# Substitutions in a minibinder against an SH3b domain-containing protein

The target was an SH3b domain-containing protein from Bacillales: MFKKVALSIASVAVAGTVLFAGQSVTEAKFYPVQKTGSGLDLRTTPTINGLRTESNIPDGTQLWLYCYVNGESYMGTKVWDYVDDNGYSGEVDYGYAPDYFIKTGSSKPVVGYCSF

The starting design was a 93-residue minibinder: GLSEAEIVARARRLIAIMREIKAQGLPGMPDDTIFEVKFASGEEIEITPAELHQQTIDALKALPDDPNVPYAEKRELMTELFALFRAVFPGDQ

In silico complex, binder last:
Amino acid sequence: MFKKVALSIASVAVAGTVLFAGQSVTEAKFYPVQKTGSGLDLRTTPTINGLRTESNIPDGTQLWLYCYVNGESYMGTKVWDYVDDNGYSGEVDYGYAPDYFIKTGSSKPVVGYCSF
Amino acid sequence: GLSEAEIVARARRLIAIMREIKAQGLPGMPDDTIFEVKFASGEEIEITPAELHQQTIDALKALPDDPNVPYAEKRELMTELFALFRAVFPGDQ
Repeated sequence: MFKKVALSIASVAVAGTVLFAGQSVTEAKFYPVQKTGSGLDLRTTPTINGLRTESNIPDGTQLWLYCYVNGESYMGTKVWDYVDDNGYSGEVDYGYAPDYFIKTGSSKPVVGYCSF
Repeated sequence: GLSEAEIVARARRLIAIMREIKAQGLPGMPDDTIFEVKFASGEEIEITPAELHQQTIDALKALPDDPNVPYAEKRELMTELFALFRAVFPGDQ
């Protein structure tokens, strides 16, 4: 038997009290690539040999982190971050990268789990 | 597929619905729930948690490939979709 729950959606306050970036807690931020030496590849899967969506992103490049998953172990961690490359090579590409290569300042995930 | 305007509009509707679910303390509602949504326009729809879940996944997959949405807007929508999706569907996925 279905339980009905009413939701009333107010008009979208485009410039309301909270813009996208206005909250005290944000799970996504720019973080730089680190420790690759030769550049970071982004992958379609959280695996070392997954198809690339981007290649050779230099250390220091700022990536936008969206969420994490557990994937193939790399350098002692199974954490992979789903990121965009901030248009590094012109087009914005999205993909997974080992958390090891992303300078988040924490050994544990700094974003929420990807639920997809 | 969908036109660019339809993809963005759909994403914004999903965000609005999930914001309201979060605001009312309703995350994690069981699959036998029907959300009766009334928009400010007067439009009314019914949507289940499973439908909302799948439509949000579809939006997250469609936005990256849309060449006509500016990056700042894509990043905005993707960030909000991920944050709200995780908040509304807190289970292990």

The site had two parts. The binder's first strand paired with the target backbone from Lys3 to Ile9, while its first helix covered target Leu7 and Ile9. Its third helix lay across an aromatic surface that included target Phe30, Trp64, Tyr66, Tyr94 and Phe116.

All structures, and all effects on binding, were computed rather than measured. Each candidate was built from and compared with the best design so far, called the template. Below, residues belong to the binder unless marked as the target's.

## Phe35 to Tyr, Tyr71 to Pro, Phe85 to Lys

This candidate was predicted to be beneficial and became the template. In the third helix, Phe85 had simply rested against target Ser115, whereas Lys85 hydrogen-bonded to that serine and to the backbone of target Cys114 and Ser115. An amine plausibly suited these oxygen atoms better than a ring. Pro71, early in the same helix, kept contact with target Val92 but gave up target Asp84 and Asn86. On the first strand, Tyr35 covered target Val5 and Leu7 as before. No substitution could be credited separately.

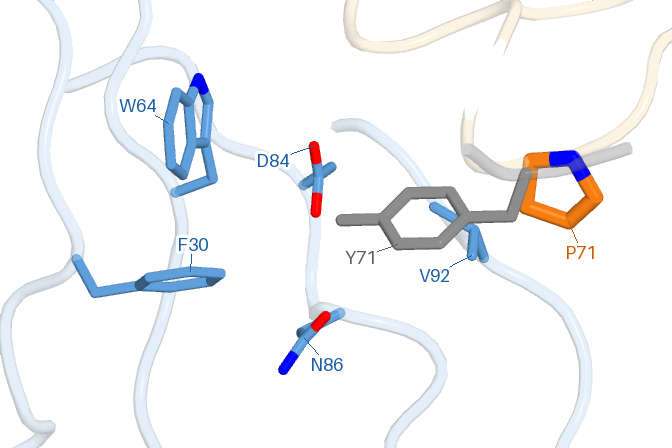
Tyr71 to Pro, with the old side chain gray, the new one orange, and target Phe30, Trp64, Asp84, Asn86 and Val92 blue. Each close-up shows one of several predicted models, with close polar atoms joined by dashes; the description keeps to bonds found in a majority of the models.

## Arg12 to Val, Phe82 to Trp

The pair was predicted to be deleterious and was set aside. Val12 gave the first helix a contact with target Ala13. In the third helix, Trp82 retained target Tyr66, Cys67 and Phe116 and added target Cys114. Only the contact between Arg19 and target Val18 disappeared, so the contacts did not readily explain the result.

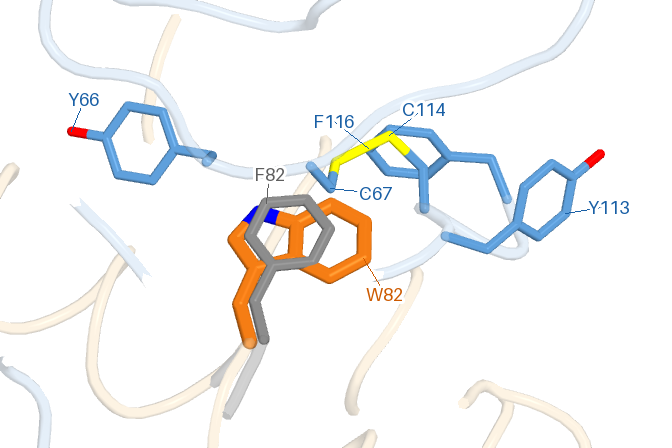
Phe82 to Trp, among target Tyr66, Cys67, Cys114 and Phe116.

## Ile34 to Val, Lys38 to Phe, Pro71 to Lys

These substitutions were predicted to be deleterious, and the template stood. All three positions kept their contacts, and Phe38 added one with target Ala6. However, Thr33 and Val37 lost their packing against target Val5 and Leu7, respectively, suggesting a less snug first strand.

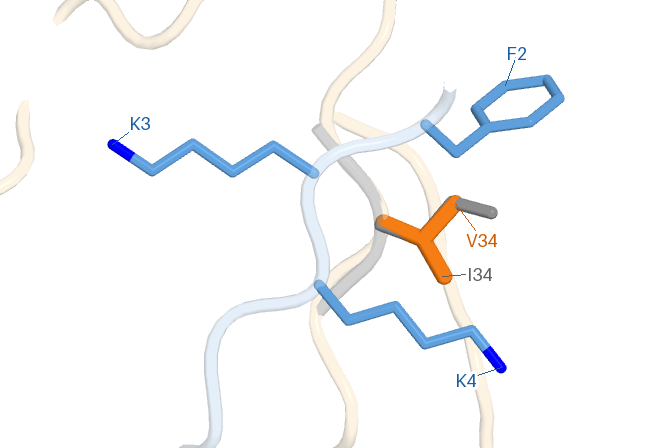
Ile34 to Val, beside target Phe2, Lys3 and Lys4.

## Lys38 to Trp, Lys61 to Tyr, Arg75 to Tyr, Met78 to Ile

Predicted to be strongly deleterious, this candidate yielded no reliable complex and was dropped. In the template's third helix, Arg75 lay against target Phe30 and Trp64, formed a salt bridge with target Asp84 and hydrogen-bonded to target Asn86. Tyrosine could not supply that charge. Replacing Met78, which contacted target Tyr66 and Tyr94, or either lysine may also have mattered.

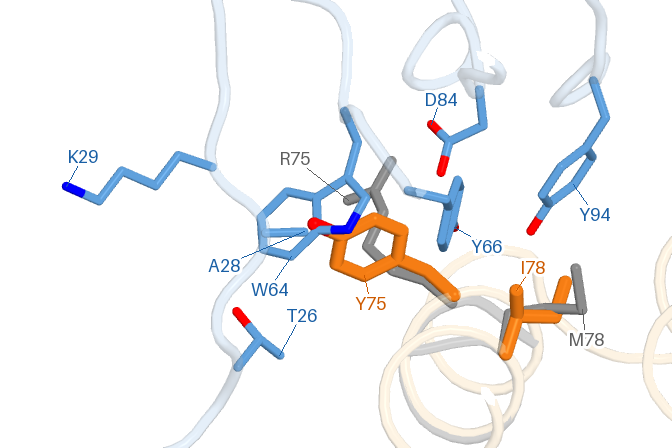
Arg75 to Tyr and Met78 to Ile, overlaid on the template's pose near target Trp64, Tyr66, Asp84 and Tyr94.

## Glu46 to Tyr, Arg75 to Met, Thr79 to Asn

The combination was predicted to be strongly deleterious and was not kept. With no dependable placement of the binder, only the old contacts offered clues. The substitutions removed the charges behind the salt bridges from Glu46, on the second strand, to target Lys4, and from Arg75 to target Asp84. They also replaced the Thr79 hydroxyl that bonded to target Trp64.

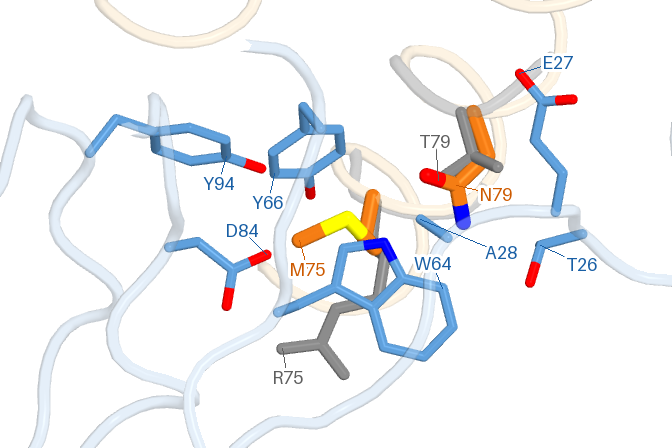
Arg75 to Met and Thr79 to Asn, overlaid on the template's pose near target Thr26, Trp64 and Asp84.

## Gln24 to Arg, Ile34 to Val, Ala59 to Val, Lys61 to Arg

Together these were predicted to be beneficial, and all entered the template. Local contacts changed little: Arg24 in the first helix grazed target Ala6, and Val34 still met target Phe2. In the second helix, Arg61 stayed against target Phe116, while Val59 had no lasting partner. The gains lay elsewhere, as Lys85 and Asp92 bonded to the backbone of target Tyr113 and Arg86 reached target Val111. These may have outweighed losses such as the contact of Lys74 with target Tyr94. Val34 had also appeared in a rejected candidate, so its own effect remained unclear.

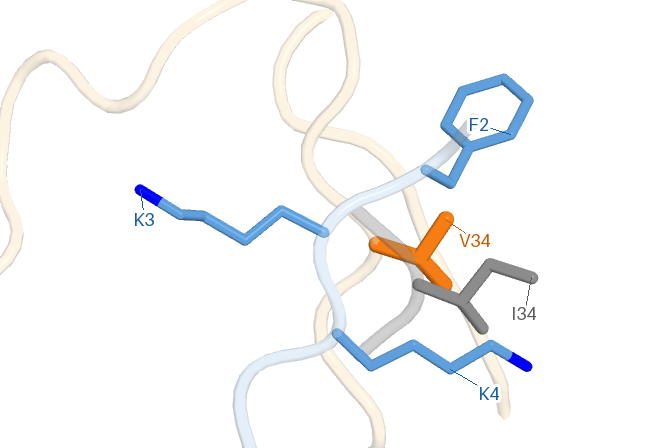
Ile34 to Val, with target Phe2, Lys3 and Lys4.

## Glu20 to Val, Glu36 to Gln

This pair was predicted to be strongly deleterious and was discarded. No trustworthy complex emerged. Glu20 had stretched from the first helix across target Leu7 and Ile9, and Glu36 had formed a salt bridge from the first strand to target Lys4. Valine's shorter reach, glutamine's lack of charge, or both could have been responsible.

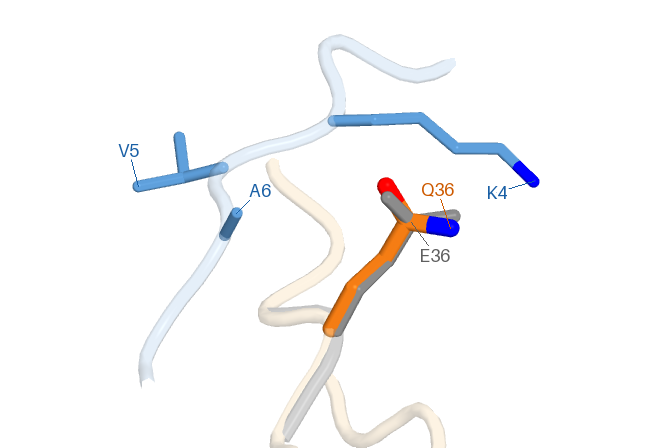
Glu36 to Gln, overlaid on the template's pose beside target Lys4, Val5 and Ala6.

## Ile17 to Met, Val34 to Asp, Gln93 to Ile

The candidate was predicted to be strongly deleterious, leaving the template unchanged. Met17 in the first helix met target Ile9, and the terminal Ile93 made no stable contact. Asp34 gained a salt bridge to target Lys4 but lost the packing against target Phe2. The binder also shifted, separating Met78 from target Tyr94. A nonpolar side chain at position 34 was probably worth more than another charge pair.

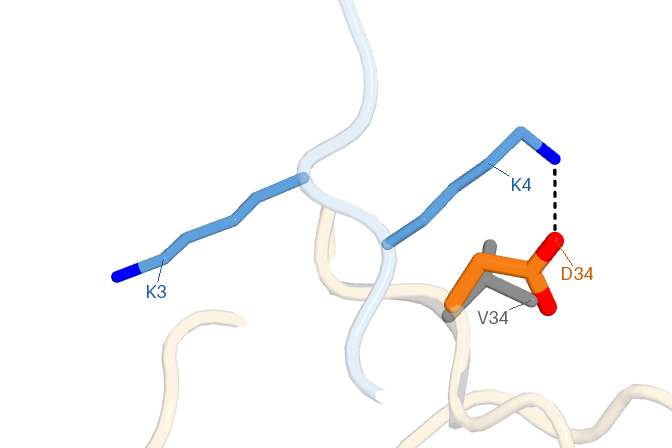
Val34 to Asp near target Lys3 and Lys4, with the template overlaid on the candidate's pose.

## Ala40 to Leu, Pro64 to Gln, Arg75 to Asn, Glu80 to Asp

These changes were predicted to be deleterious and were not retained. Leu40, just past the first strand, lost the backbone bond to target Ile9. The short, neutral Asn75 held none of arginine's partners, and position 80 remained out of contact. The binder moved, with Gln64 in the second helix meeting target Phe30 instead of target Tyr94, and Met78 leaving its aromatic neighbors.

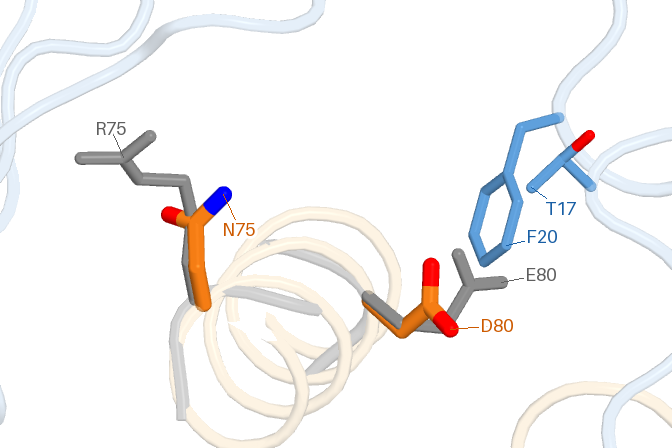
Arg75 to Asn and Glu80 to Asp, with target Thr17 and Phe20 and the template overlaid on the candidate's pose.

## Ile21 to Leu, Arg75 to Leu, Phe82 to His, Lys85 to Val

This set was predicted to be strongly deleterious and was rejected. Leu21 preserved the first helix's contact with target Leu7, but the binder settled differently. Leu75 lost the salt bridge, Val85 could not make lysine's hydrogen bonds, and the more polar His82 left target Tyr66, Cys67 and Phe116 for target Trp64, Asp84 and Asn86. Several likely anchors had gone at once.

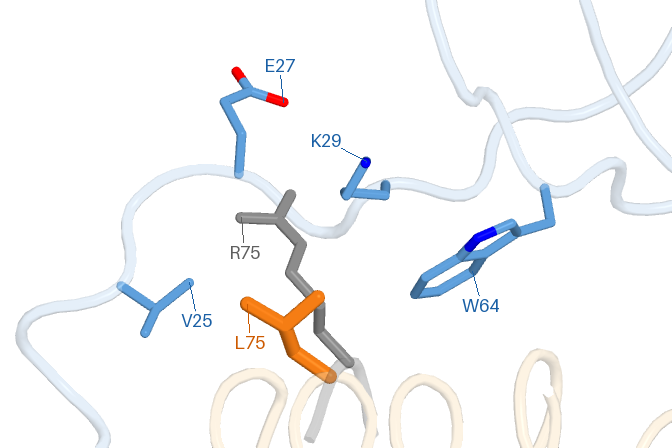
Arg75 to Leu near target Lys29 and Trp64, with the template overlaid on the candidate's pose.

## Leu14 to Pro, Arg24 to Ala, Pro49 to Ala, Glu76 to Gln

The substitutions were predicted to be strongly deleterious, so the template stayed. Positions 14 and 49 lay outside the interface, Ala24 lost a marginal contact, and Gln76 in the third helix only brushed target Phe20. Proline lacks a backbone amide hydrogen and may have distorted the first helix. Asp32 also lost its backbone bond to target Lys3.

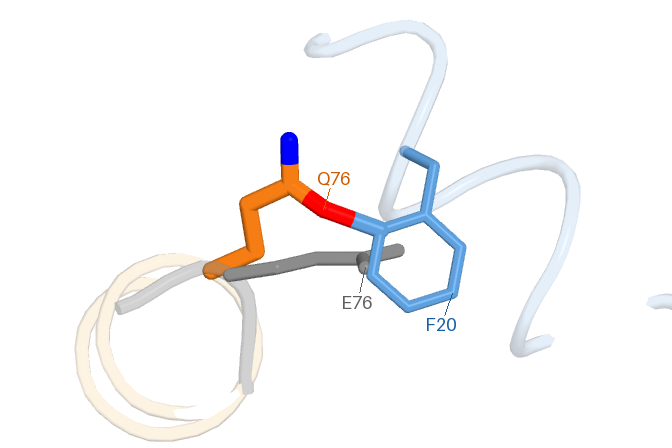
Glu76 to Gln, beside target Phe20.

## Asp32 to Val, Glu36 to Gln, Ala40 to Ile, Arg75 to Phe

This candidate was predicted to be strongly deleterious and was abandoned. It could not be placed with confidence. Asp32 and Ala40 had made backbone bonds at either end of the first strand, while Glu36 and Arg75 had supplied salt bridges in both parts of the site. Losing those bridges was a plausible cause.

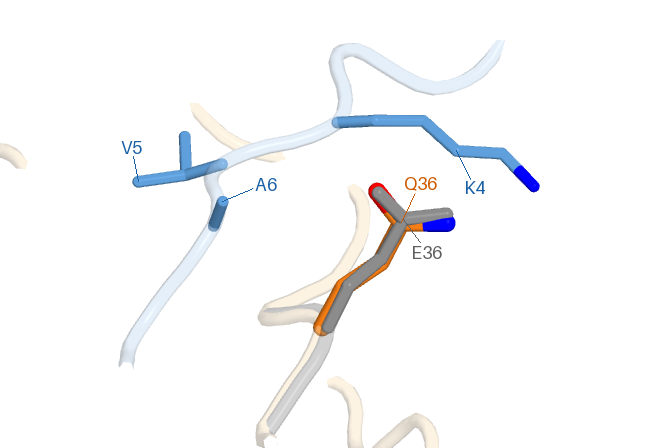
Glu36 to Gln, superimposed on the template's pose with target Lys4, Val5 and Ala6.

## Lys22 to Arg, His53 to Lys, Glu76 to Gln, Ala87 to Val

The group was predicted to be deleterious and was not adopted. These helical positions were peripheral, although Gln76 lost the contact with target Phe20. Elsewhere, Lys85 and Asp92 released the backbone of target Tyr113, and Arg86 left target Val111. Extra packing by Phe82 apparently did not compensate.

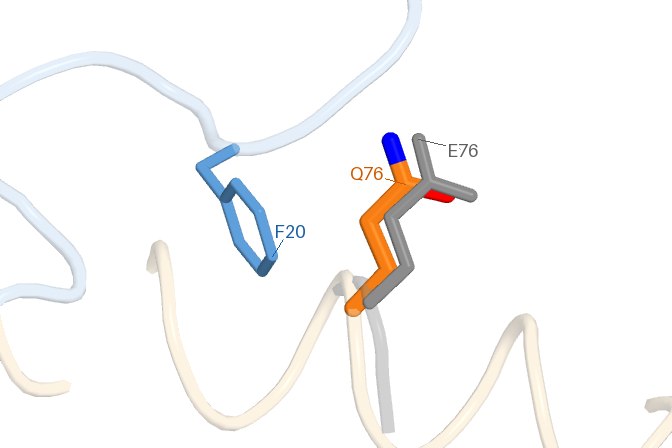
Glu76 to Gln, shown with target Phe20.

## His53 to Lys, Arg86 to Gln

Predicted to be strongly deleterious, this pair went no further. His53 had scarcely reached the target, but Arg86, in the third helix, had formed a salt bridge with target Glu27 and lain along target Val111 and Gly112. The shorter, uncharged glutamine made only glancing contacts, making it the likelier cause. The bonds to target Tyr113 also vanished, as in the other Lys53 candidate.

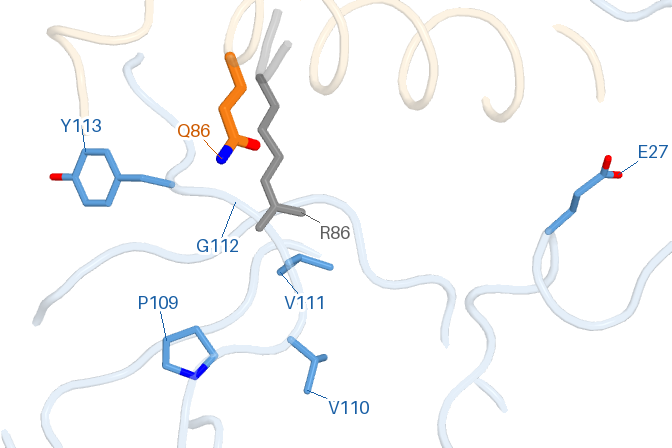
Arg86 to Gln, near target Glu27, Val111, Gly112 and Tyr113.

## Ala16 to Val, Ile17 to Phe, Glu46 to Asp, Thr79 to Ile

This combination was predicted to be deleterious and did not replace the template. Val16 and Phe17 increased the first helix's packing around target Ile9, although Ile21 lost target Leu7. Asp46 kept its charge but, being shorter, apparently could not reach target Lys4. Ile79 touched target Trp64 without the former hydrogen bond. The added packing seemed a poor exchange for these polar interactions.

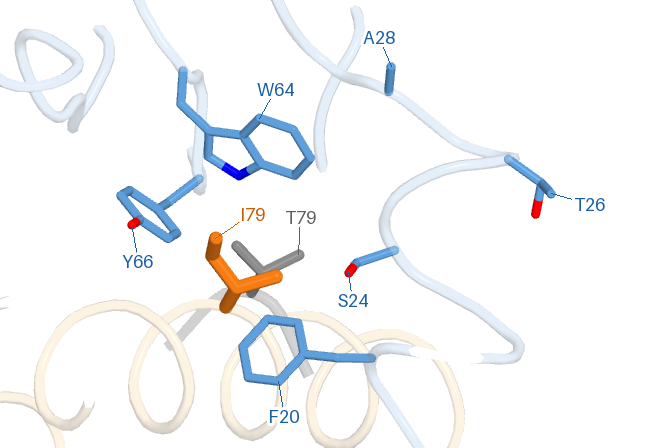
Thr79 to Ile, near target Thr26, Trp64 and Tyr66.

## Ala16 to Val, Tyr35 to Leu, Val37 to Tyr, Lys74 to Met

The candidate was predicted to be strongly deleterious and was set aside. Leu35 kept its partners, but Tyr37 exchanged target Ile9 for target Ser8, and Lys38 lost its backbone bond to target Leu7. The binder was displaced, bringing Met74 of the third helix to target Ser115. The bulk of Tyr37 may have disturbed the strand pairing.

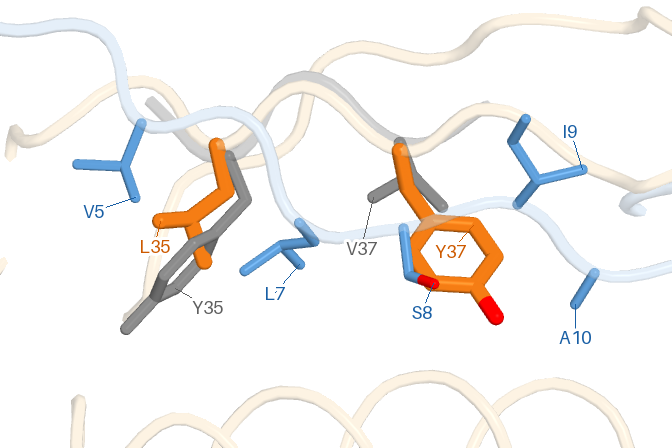
Val37 to Tyr and Tyr35 to Leu along target Val5, Leu7, Ser8 and Ile9, with the template overlaid on the candidate's pose.

## Met18 to Leu, Asp66 to Leu

The pair was predicted to be beneficial and was carried forward. Neither position 18, in the first helix, nor position 66, in the loop before the third, made lasting contact with the target before or after. The contacts therefore offered no explanation, though an effect on the binder's own fold was possible.

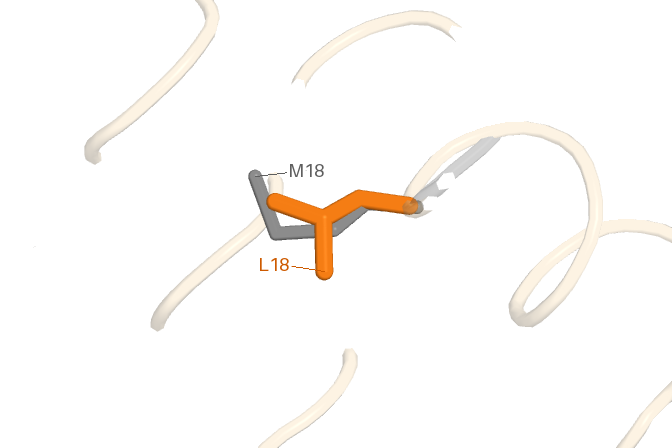
Met18 to Leu, with no target residue near enough to draw.

## The resulting design and what the predictions favored

That last candidate was the best overall, and its predicted binding was far better than that of the starting design: GLSEAEIVARARRLIAILREIKARGLPGMPDDTVYEVKFASGEEIEITPAELHQQTIDVLRALPDLPNVPPAEKRELMTELFALKRAVFPGDQ

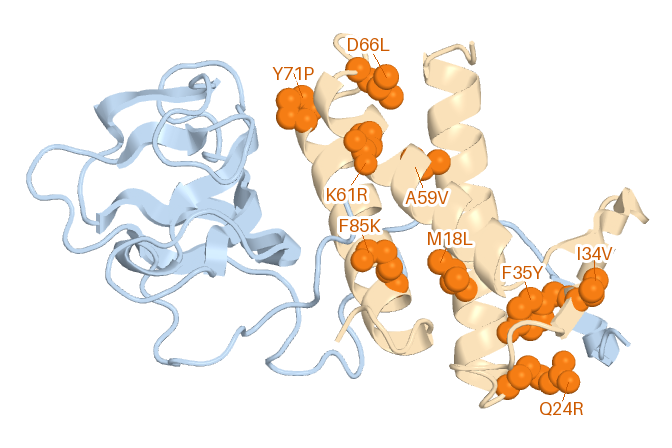
The final complex, with the target pale blue, the binder pale orange and the substituted side chains as orange spheres.

It carried Leu18, Arg24, Val34, Tyr35, Val59, Arg61, Leu66, Pro71 and Lys85. Because substitutions always came in groups, preferences at single positions remained inferences.

Along the target's N-terminal strand, the predictions favored continuous backbone pairing from Asp32 to Ala40, compact nonpolar side chains at positions 34 and 37, and glutamates at 36 and 46 to reach target Lys4.

On the aromatic surface, they favored Arg75, which combined packing with a salt bridge; every candidate that replaced it fared worse. Met78 and Phe82 supplied nonpolar contact, and Thr79 a hydrogen bond to target Trp64. The long hydrogen-bond donors Lys85 and Arg86 engaged the target's C-terminal backbone.

The predictions argued against removing these charges, putting a charge at position 34, enlarging position 37, placing proline within the first helix, or trading polar bonds for hydrophobic bulk.